Researcher: The target is an archaeal nickel-type superoxide dismutase maturation protease, and the binder is a nanobody, numbered sequentially rather than by an antibody scheme.

Target: MSEDSGDTCLVRINGDSMWPTLRDGDEVECDLGAYEKAPPKVGEIVLSIHPLKSSVRVVKRVTRMNEKGQAILEGDNPDPLATTDSHAFGPVSIHLILGRIVTLDEE

Starting design: QVQLQESGGGLVQAGGSLRLSCAASGNIFSIVIMGWYRQAPGKEREFVASINSNGYTDYADSVKGRFTISRDNAKNTVYLQMNSLKPEDTAVYYCAVIVLEDRLIPDLYEYWGQGTQVTVSS

This is the structural model for those sequences.
């Protein structure tokens, strides 16, 4: 194996934008190889580069794919003041989507 | 702690081709994005093309169909094949990468090359 951990990383969640699904301080796995064969699907939580700030990463849910194949990323938190997402930075090209957050979503 | 080594620039007549290369070395867990930007005199730096580690690409509208980005993950190298060059493509071309340096709680780090001149004469 070239690298045992080359396909995953650990991501610490900062802030409440994905509440209650992910909480501030949670450490979750990100599968960096999730999209090698297919693009993200609606409903998945992704690690992405912020489309307007290339050194900033975001963790959000894909809520829609538009006609250009770009992802609409939104936080799970119903409080609109708790997150900055595609309402503020627009659709995200899938080349900025780095991997899928592995979660144990509710039963 | 990442070094970028660019090559392949130069002078070419309109309609010609050039291939740019950029090799990354240093403290790298994963290079998540590799790409090219350019800056003509008196203008702002603009995006040209990028490719992520999963092979998804993006291109500026002005280069679609003429430029092709590719990467060789074994060599940590990105290429830009530039065909059907126009005088408007004259610029300094910069390689840029976004890396994860660590698998655990990784931050994104952005590194830039020093640039290579591409000049397209009529």
């Amino acid at each position: 194996m070239s690298e045992d951990s080359g396909d995953t990383c650990l991501v610490r969640i900062n802030g409440d934008s994905m509440w209650p699904t992910l909480r501030d301080g949670d450490e979750v796995e990100c599968d960096l190889g999730a999209y090698e064969k297919a693009p993200p699907k609606v409903g998945e939580i992704v690690l992405s580069i912020h489309p307007l700030k290339s050194s900033v990463r975001v963790v959000k849910r894909v809520t829609r794919m538009n006609e250009k194949g770009q992802a609409i990323l939104e936080g799970d938190n119903p409080d609109p003041l708790a997150t900055t997402d595609s309402h503020a930075f627009g659709p995200v090209s899938i080349h900025l989507i780095l991997g899928r957050i592995v979660t144990l979503d509710e039963e | 702690q990442v070094q970028l080594q660019e090559s392949g620039g130069g002078l070419v007549q309109a309609g010609g081709s050039l291939r740019l290369s950029c090799a990354a070395s240093g403290n790298i867990f994963s290079i998540v994005i590799m790409g090219w930007y350019r800056q003509a005199p008196g203008k702002e730096r603009e995006f040209v093309a990028s490719i992520n580690s999963n092979g998804y690409t993006d291109y500026a509208d002005s280069v679609k169909g003429r430029f092709t980005i590719s990467r060789d993950n074994a060599k940590n190298t990105v290429y830009l094949q530039m065909n059907s060059l126009k005088p408007e493509d004259t610029a300094v071309y910069y390689c840029a990468v976004i890396v994860l340096e660590d698998r655990l709680i990784p931050d994104l780090y952005e590194y830039w090359g020093q640039g290579t001149q591409v000049t397209v004469s009529s």

How does the binder sit?

Modeller: All structures and outcomes here are computed, not measured. CDR2 gathers around target H95, hydrogen bonding to it and to the backbone of target L32, Y35 and A38. CDR1 rests on target T8, I49, H95, L96 and L98. CDR3 runs along the target's T8 to L10 strand and reaches its L32, I49, S54 and R57.

Researcher: Binder I33 contacts target I49, H95 and L96, while binder N52 hydrogen bonds to the H95 backbone. How would I33D/N52L fare?

Modeller: Likely far worse than the start, which remains the working design. No reliable pose emerges. Putting a charge against hydrophobic residues and removing a hydrogen-bonding amide could each be costly.

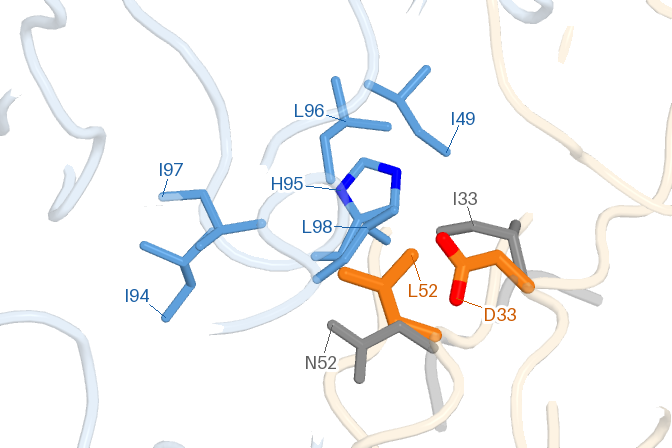
I33D/N52L laid onto the starting pose near target I49, H95 and L96, with old side chains gray, new ones orange and target residues blue. The close-ups each come from a single predicted structure, whose polar contacts are dashed; only those that persist from model to model count as bonds in the text.

Researcher: Binder L104 lies against target L10, and binder P106 touches target C9 while its backbone bonds to target R57. Does L104Y/P106A lose affinity?

Modeller: No, a large gain is predicted, and this becomes the working design. A106 keeps both contacts, adds target V11 and forms a backbone hydrogen bond with target L10. Y104 only grazes that leucine, and binder R103 leaves target C9. Alanine has the backbone NH that proline lacks, which plausibly improves strand pairing, though neither replacement is tested alone.

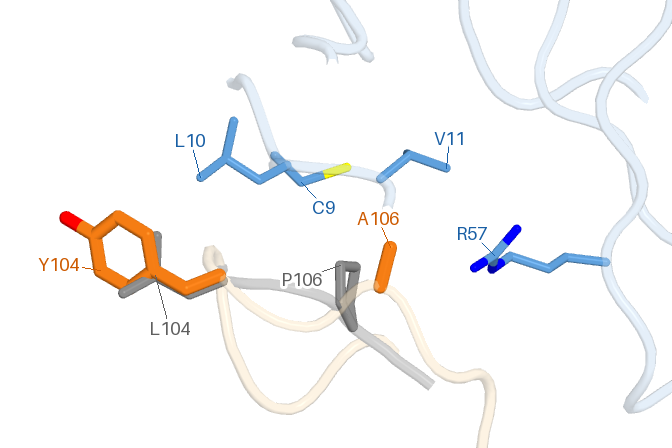
L104Y/P106A beside target C9, L10, V11 and R57.

Researcher: Binder D58 rests on target H95, and binder D107 brushes target R57. Does D58T/D107Y strengthen or weaken binding?

Modeller: It is predicted to weaken it greatly. T58 still meets the histidine, but Y107 finds no stable partner, and binder A106 loses its bond to target L10. Removing an acid near the arginine and disturbing the strand pairing may both contribute.

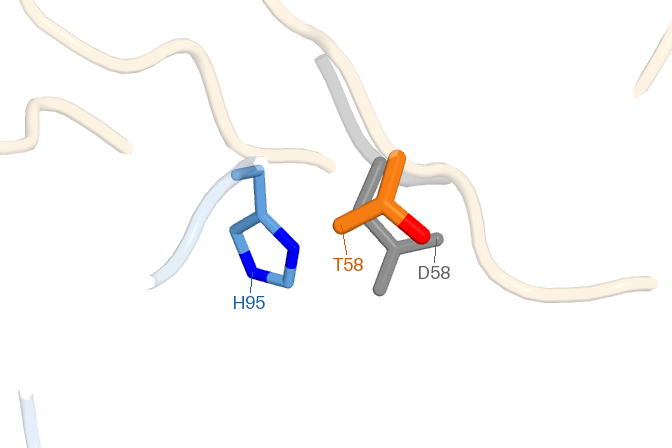
D58T beside target H95.

Researcher: Binder S50 hydrogen bonds to target H95, and binder N52 now bonds to the backbone of target I94, H95 and I97. How would S50Y/N52Q compare?

Modeller: Likely far worse than the working design, with no dependable placement. Glutamine may be too long for asparagine's backbone bonds, and tyrosine may fit poorly beside the histidine.

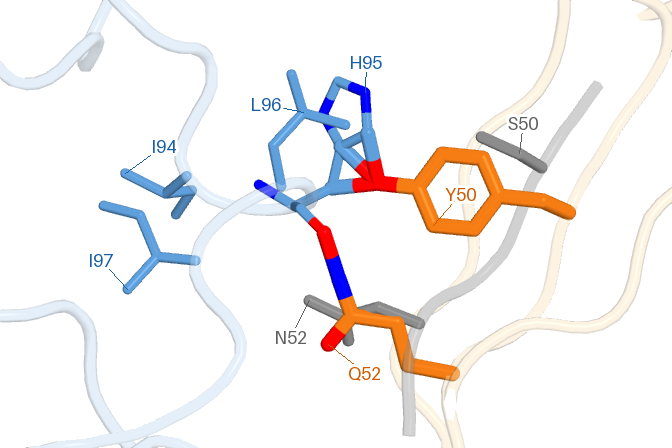
S50Y/N52Q near target I94, H95, L96 and I97.

Researcher: Binder I33 touches target I49 and L96, with binder D58 on target H95 and binder D107 just reaching target R57. Does I33L/D58A/D107E cost affinity?

Modeller: No, predicted affinity rises, and all three replacements carry forward. L33 keeps only target I49, A58 stays on the histidine, and E107 forms a salt bridge with the arginine. Glutamate's extra reach is a plausible explanation, although the three effects cannot be separated.

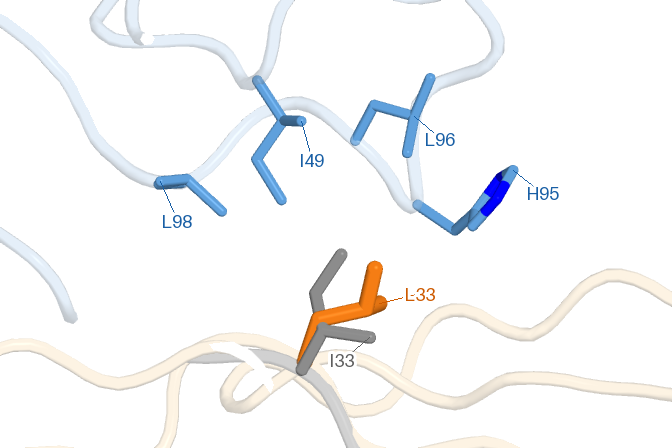
I33L among target I49, H95, L96 and L98.

Researcher: Binder S50 bonds to target H95, binder R103 bonds to target T8 and L10, and binder L108 nestles among target I49, S55, R57 and L98. Is S50Q/R103A/L108F stronger or weaker?

Modeller: Predicted binding is much weaker, and the pose is uncertain. Alanine cannot make arginine's side-chain bond, and phenylalanine may crowd the leucine's site, but there are no trustworthy contacts to confirm either idea.

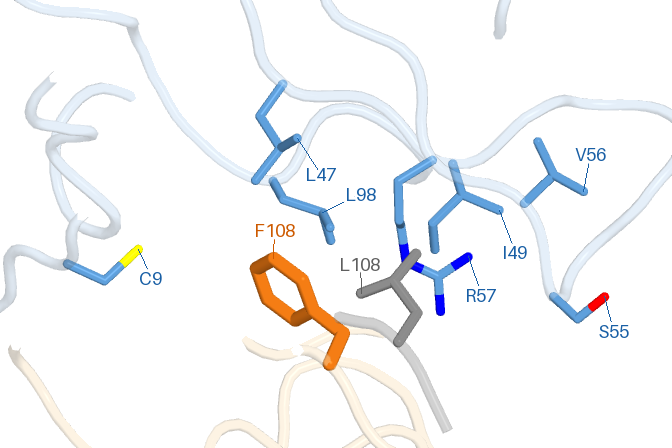
L108F amid target I49, S55, R57 and L98.

Researcher: Binder F29 leans on target T8. How would F29L/L108I fare, again changing the leucine beside target I49, S55, R57 and L98?

Modeller: Likely far worse. L29 has no lasting contact, and I108 retains only target R57. Binder N54 also loses bonds to target Y35 and L98, and binder I98 leaves target S54. Shape seems to matter, since both replacements remain hydrophobic.

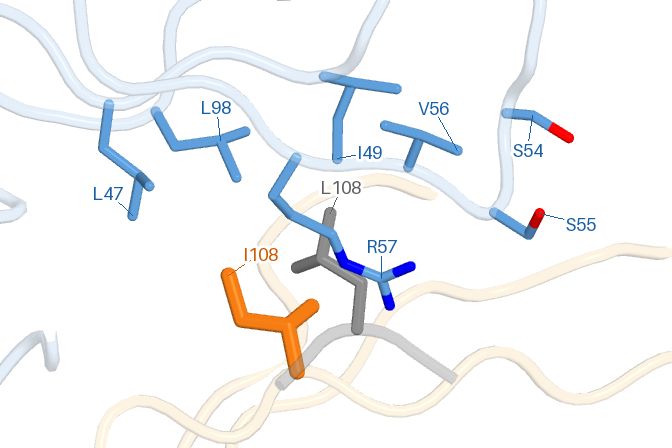
L108I with target I49, S55, R57 and L98.

Researcher: Binder Y104 skims target L10, and binder E107 pairs with target R57. Do we lose affinity with Y104G/E107P?

Modeller: Yes, predicted affinity falls sharply. G104 still skims the leucine, but P107 cannot form the salt bridge. Binder I105 gains target L10, R12 and E27, while binder I98 loses target I49 and S54. The missing charge and altered loop flexibility probably outweigh the new packing.

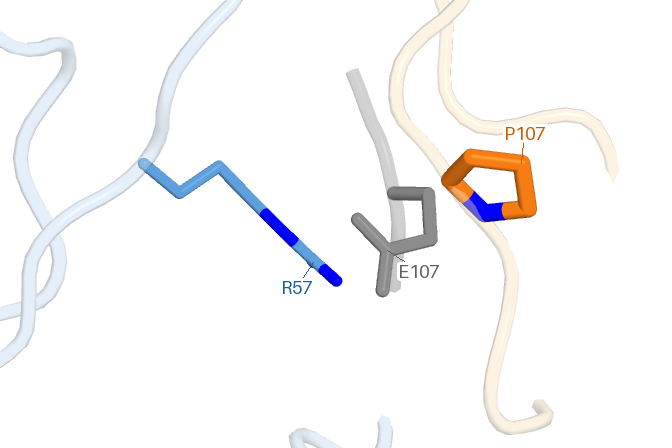
E107P next to target R57.

Researcher: Binder L100 touches target C9 and L32, and binder L108 still occupies its site by target I49 and L98. Does L100I/L108Y strengthen or weaken binding?

Modeller: It is predicted to weaken it greatly. I100 keeps both partners, whereas Y108 lies on target L47 and R57, away from target I49, S55 and L98. Binder A106 loses its strand bond too. That suggests the ring fits poorly and shifts the loop.

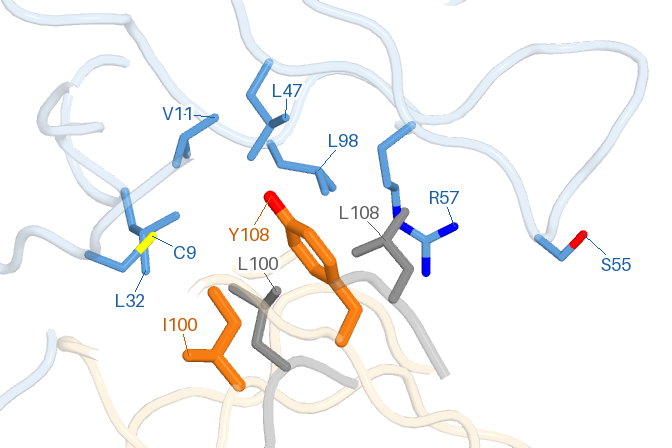
L100I/L108Y near target C9, L32, L47 and R57.

Researcher: Binder I98 contacts target I49 and S54, binder S50 bonds to target H95, and binder R103 to target T8 and L10. How would S50T/I98L/R103I do?

Modeller: Likely far worse, with no convincing bound arrangement. Isoleucine removes a polar side chain beside the target strand, but the two subtler replacements could matter as much.

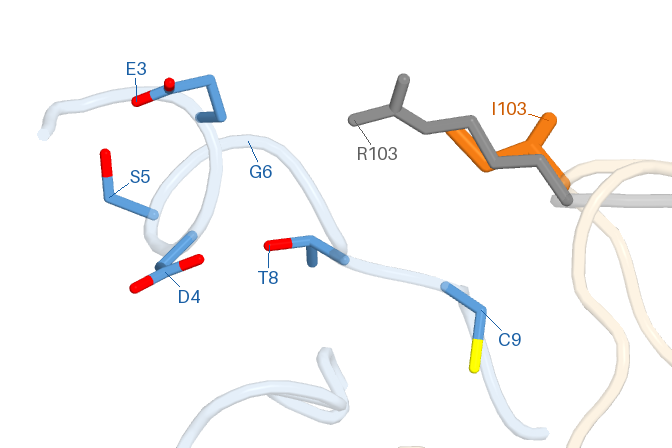
R103I near target S5, G6, T8 and C9.

Researcher: Binder N52 bonds to the target backbone at I94, H95 and I97, and binder N54 does so at L32, Y35, E36 and L98. Does N52D/N54Y lose affinity?

Modeller: Yes, the predicted loss is large, and the binder cannot be placed reliably. Asparagine both donates and accepts hydrogen bonds. Charged aspartate cannot donate to backbone carbonyls, and tyrosine is much bulkier, so the network probably breaks.

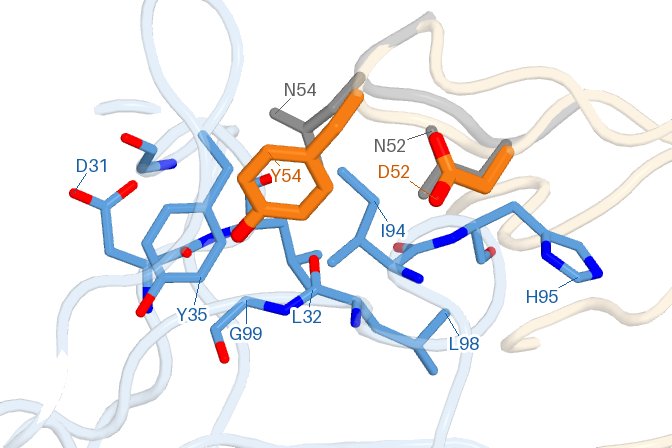
N52D/N54Y laid onto the working design's pose near target L32, Y35, I94, H95 and L98.

Researcher: Binder V32 touches target L98, and binder Y104 hardly meets target L10. Which way does V32F/Y104M move binding?

Modeller: Toward much weaker predicted binding. F32 adds target L32, and M104 remains marginal. However, binder L100 loses target L32, and binder N54 loses its bonds to target Y35 and E36. The ring may win its contact by displacing its neighbours.

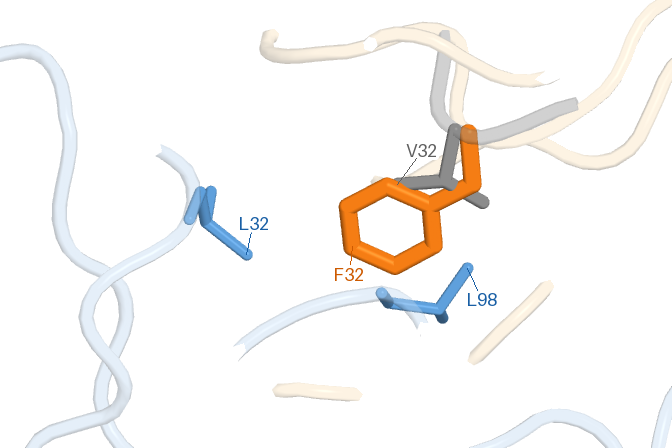
V32F beside target L32 and L98.

Researcher: Binder I28 has no consistent target contact, while binder L100 meets target C9 and L32. How would I28V/L100I fare?

Modeller: Likely better, and it becomes the working design. V28 stays off the target, I100 touches only target L32, and binder N54 loses its bond to target Y35. These changes do not explain the gain.

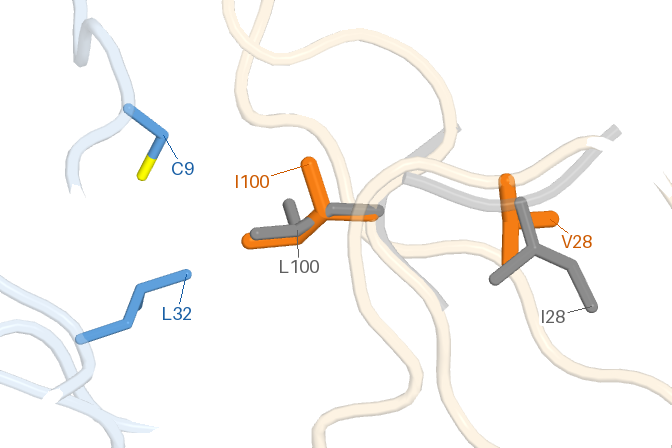
I28V/L100I with target C9 and L32.

Researcher: With binder S50 bonded to target H95, and binder I98 against target I49 and S54, does S50H/I98N sacrifice affinity?

Modeller: No, predicted affinity is about the same, so the working design stays. H50 both bonds to and rests against the histidine. N98 keeps target I49 and bonds to the target S54 backbone. These additions may be offset by bonds lost from binder N52 to target I94 and from binder N54 to target L98.

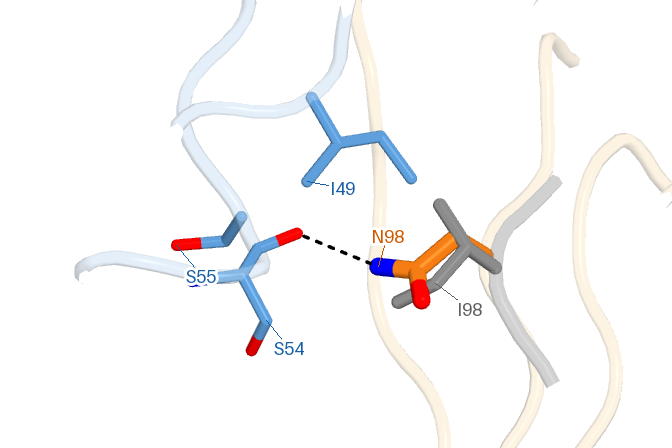
I98N near target I49, S54 and S55.

Researcher: Binder L33 touches target I49, binder I105 grazes target L10, and binder A106 lies along target C9 to V11 and bonds to target R57. Does L33W/I105H/A106Y strengthen or weaken binding?

Modeller: It is predicted to weaken it severely, leaving no credible pose. Large rings at the already packed binder positions 33 and 106 may simply lack room.

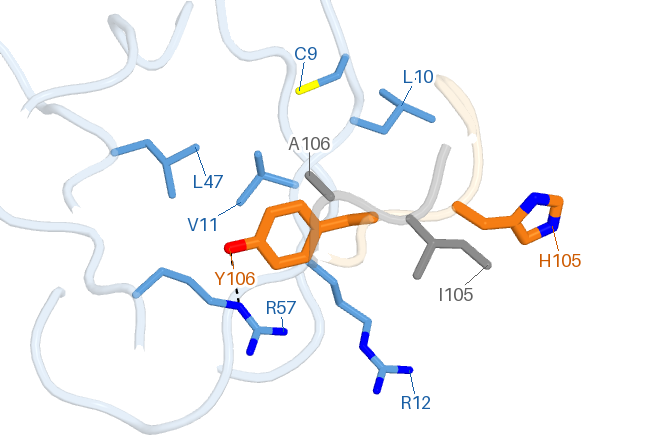
I105H and A106Y near target C9, L10, V11 and R57.

Researcher: Binder F29 now covers target G6 through C9 and L32. Binder Y56 bonds to the backbone of target Y35 and A38 and lies against target Y35, P39, I94 and H95. How would F29N/Y56S compare?

Modeller: Likely far worse. N29 makes no persistent contact, S56 keeps only target H95, and binder N52 and N54 lose some backbone bonds. Small polar side chains probably cannot replace the surface these rings cover.

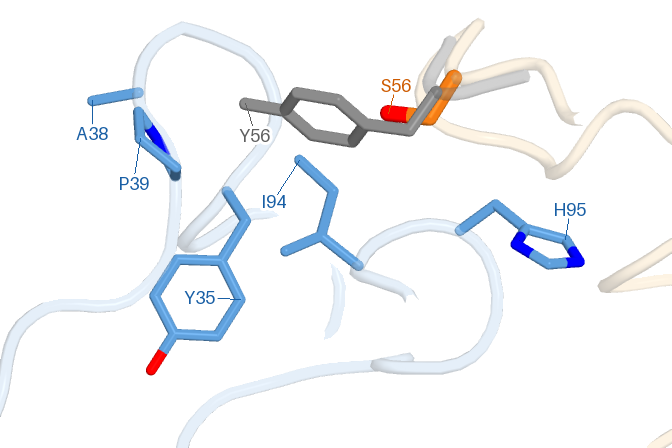
Y56S among target Y35, A38, P39, I94 and H95.

Researcher: Binder N54 bonds to the target backbone at L32, E36 and L98. Binder R103 bonds to target S5, T8 and L10 and touches target C9. Does N54H/R103G lose affinity?

Modeller: Yes, predicted affinity falls. H54 lies against target Y35, E36 and L98 but bonds only to target L32. G103 retains just the backbone bond to target L10. Lost side-chain hydrogen bonds probably contribute, even though binder I105 picks up target R12 and E27.

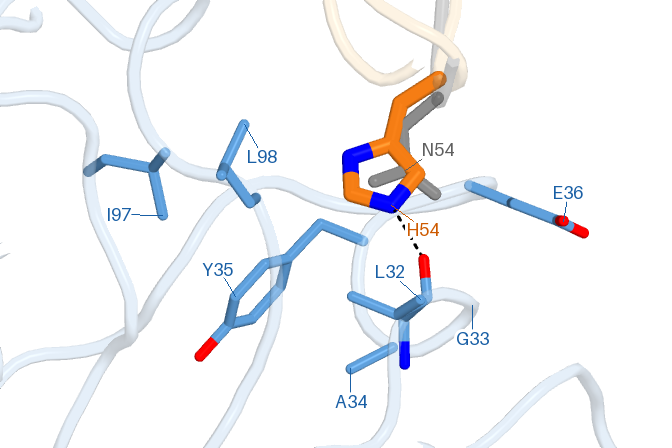
N54H near target L32, Y35, E36 and L98.

Researcher: With binder F29 over target G6 to C9 and L32, and binder Y56 bridging the target's Y35 and H95 regions, is F29N/Y56M stronger or weaker?

Modeller: Predicted binding is much weaker. N29 again lacks a steady partner. M56 reaches target P39, I94 and H95 but makes neither of tyrosine's hydrogen bonds, which may matter. Both variants at position 56 include F29N, so the cost of losing either ring alone is unknown.

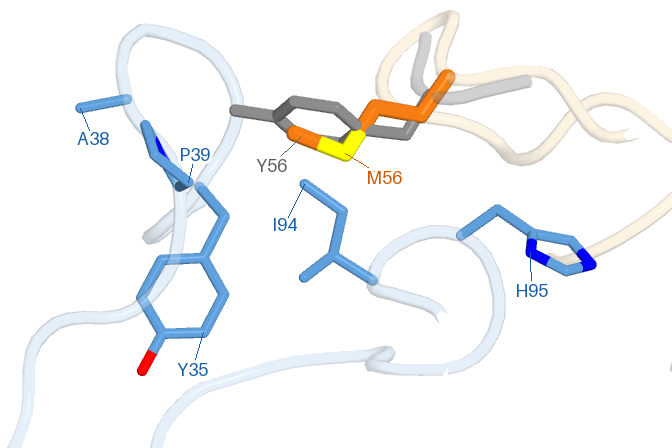
Y56M among target Y35, A38, P39, I94 and H95.

Researcher: Which design is best overall?

Modeller: The one carrying I28V/I33L/D58A/L100I/L104Y/P106A/D107E. It is predicted to bind far better than the start, with a confidently modelled interface.

Its sequence: QVQLQESGGGLVQAGGSLRLSCAASGNVFSIVLMGWYRQAPGKEREFVASINSNGYTAYADSVKGRFTISRDNAKNTVYLQMNSLKPEDTAVYYCAVIVIEDRYIAELYEYWGQGTQVTVSS

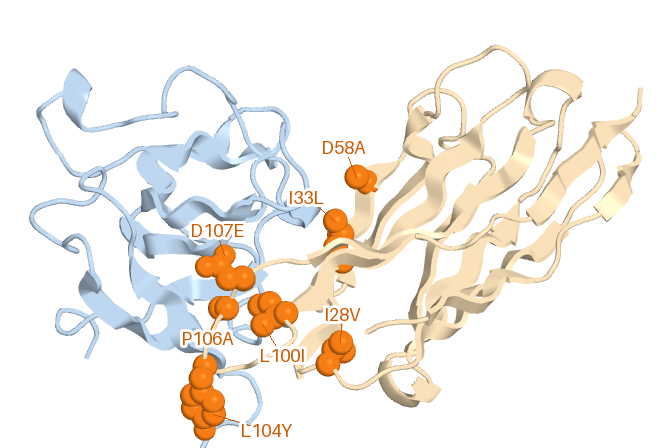
The final complex, with the target pale blue, the binder pale orange and side chains that differ from the start as orange spheres.

Researcher: What does this target want from a binder?

Modeller: Since replacements come in groups, each preference is an inference. In CDR2, the predictions favor N52 and N54, compact amides that bond to exposed target backbone, and Y56, which combines packing with hydrogen bonds. Binder position 50 bonds to target H95 as serine, or as histidine alongside I98N. In CDR1, they favor aromatic F29 and moderate aliphatic side chains at 32 and 33.

In CDR3, they favor a small residue with a backbone NH at 106 to pair with target L10, arginine at 103 along the same strand, glutamate at 107 to reach target R57, and leucine at 108 beside target I49. They argue against adding rings at binder positions 32, 33, 106 and 108, or giving up the backbone hydrogen bonds and salt bridge for extra packing.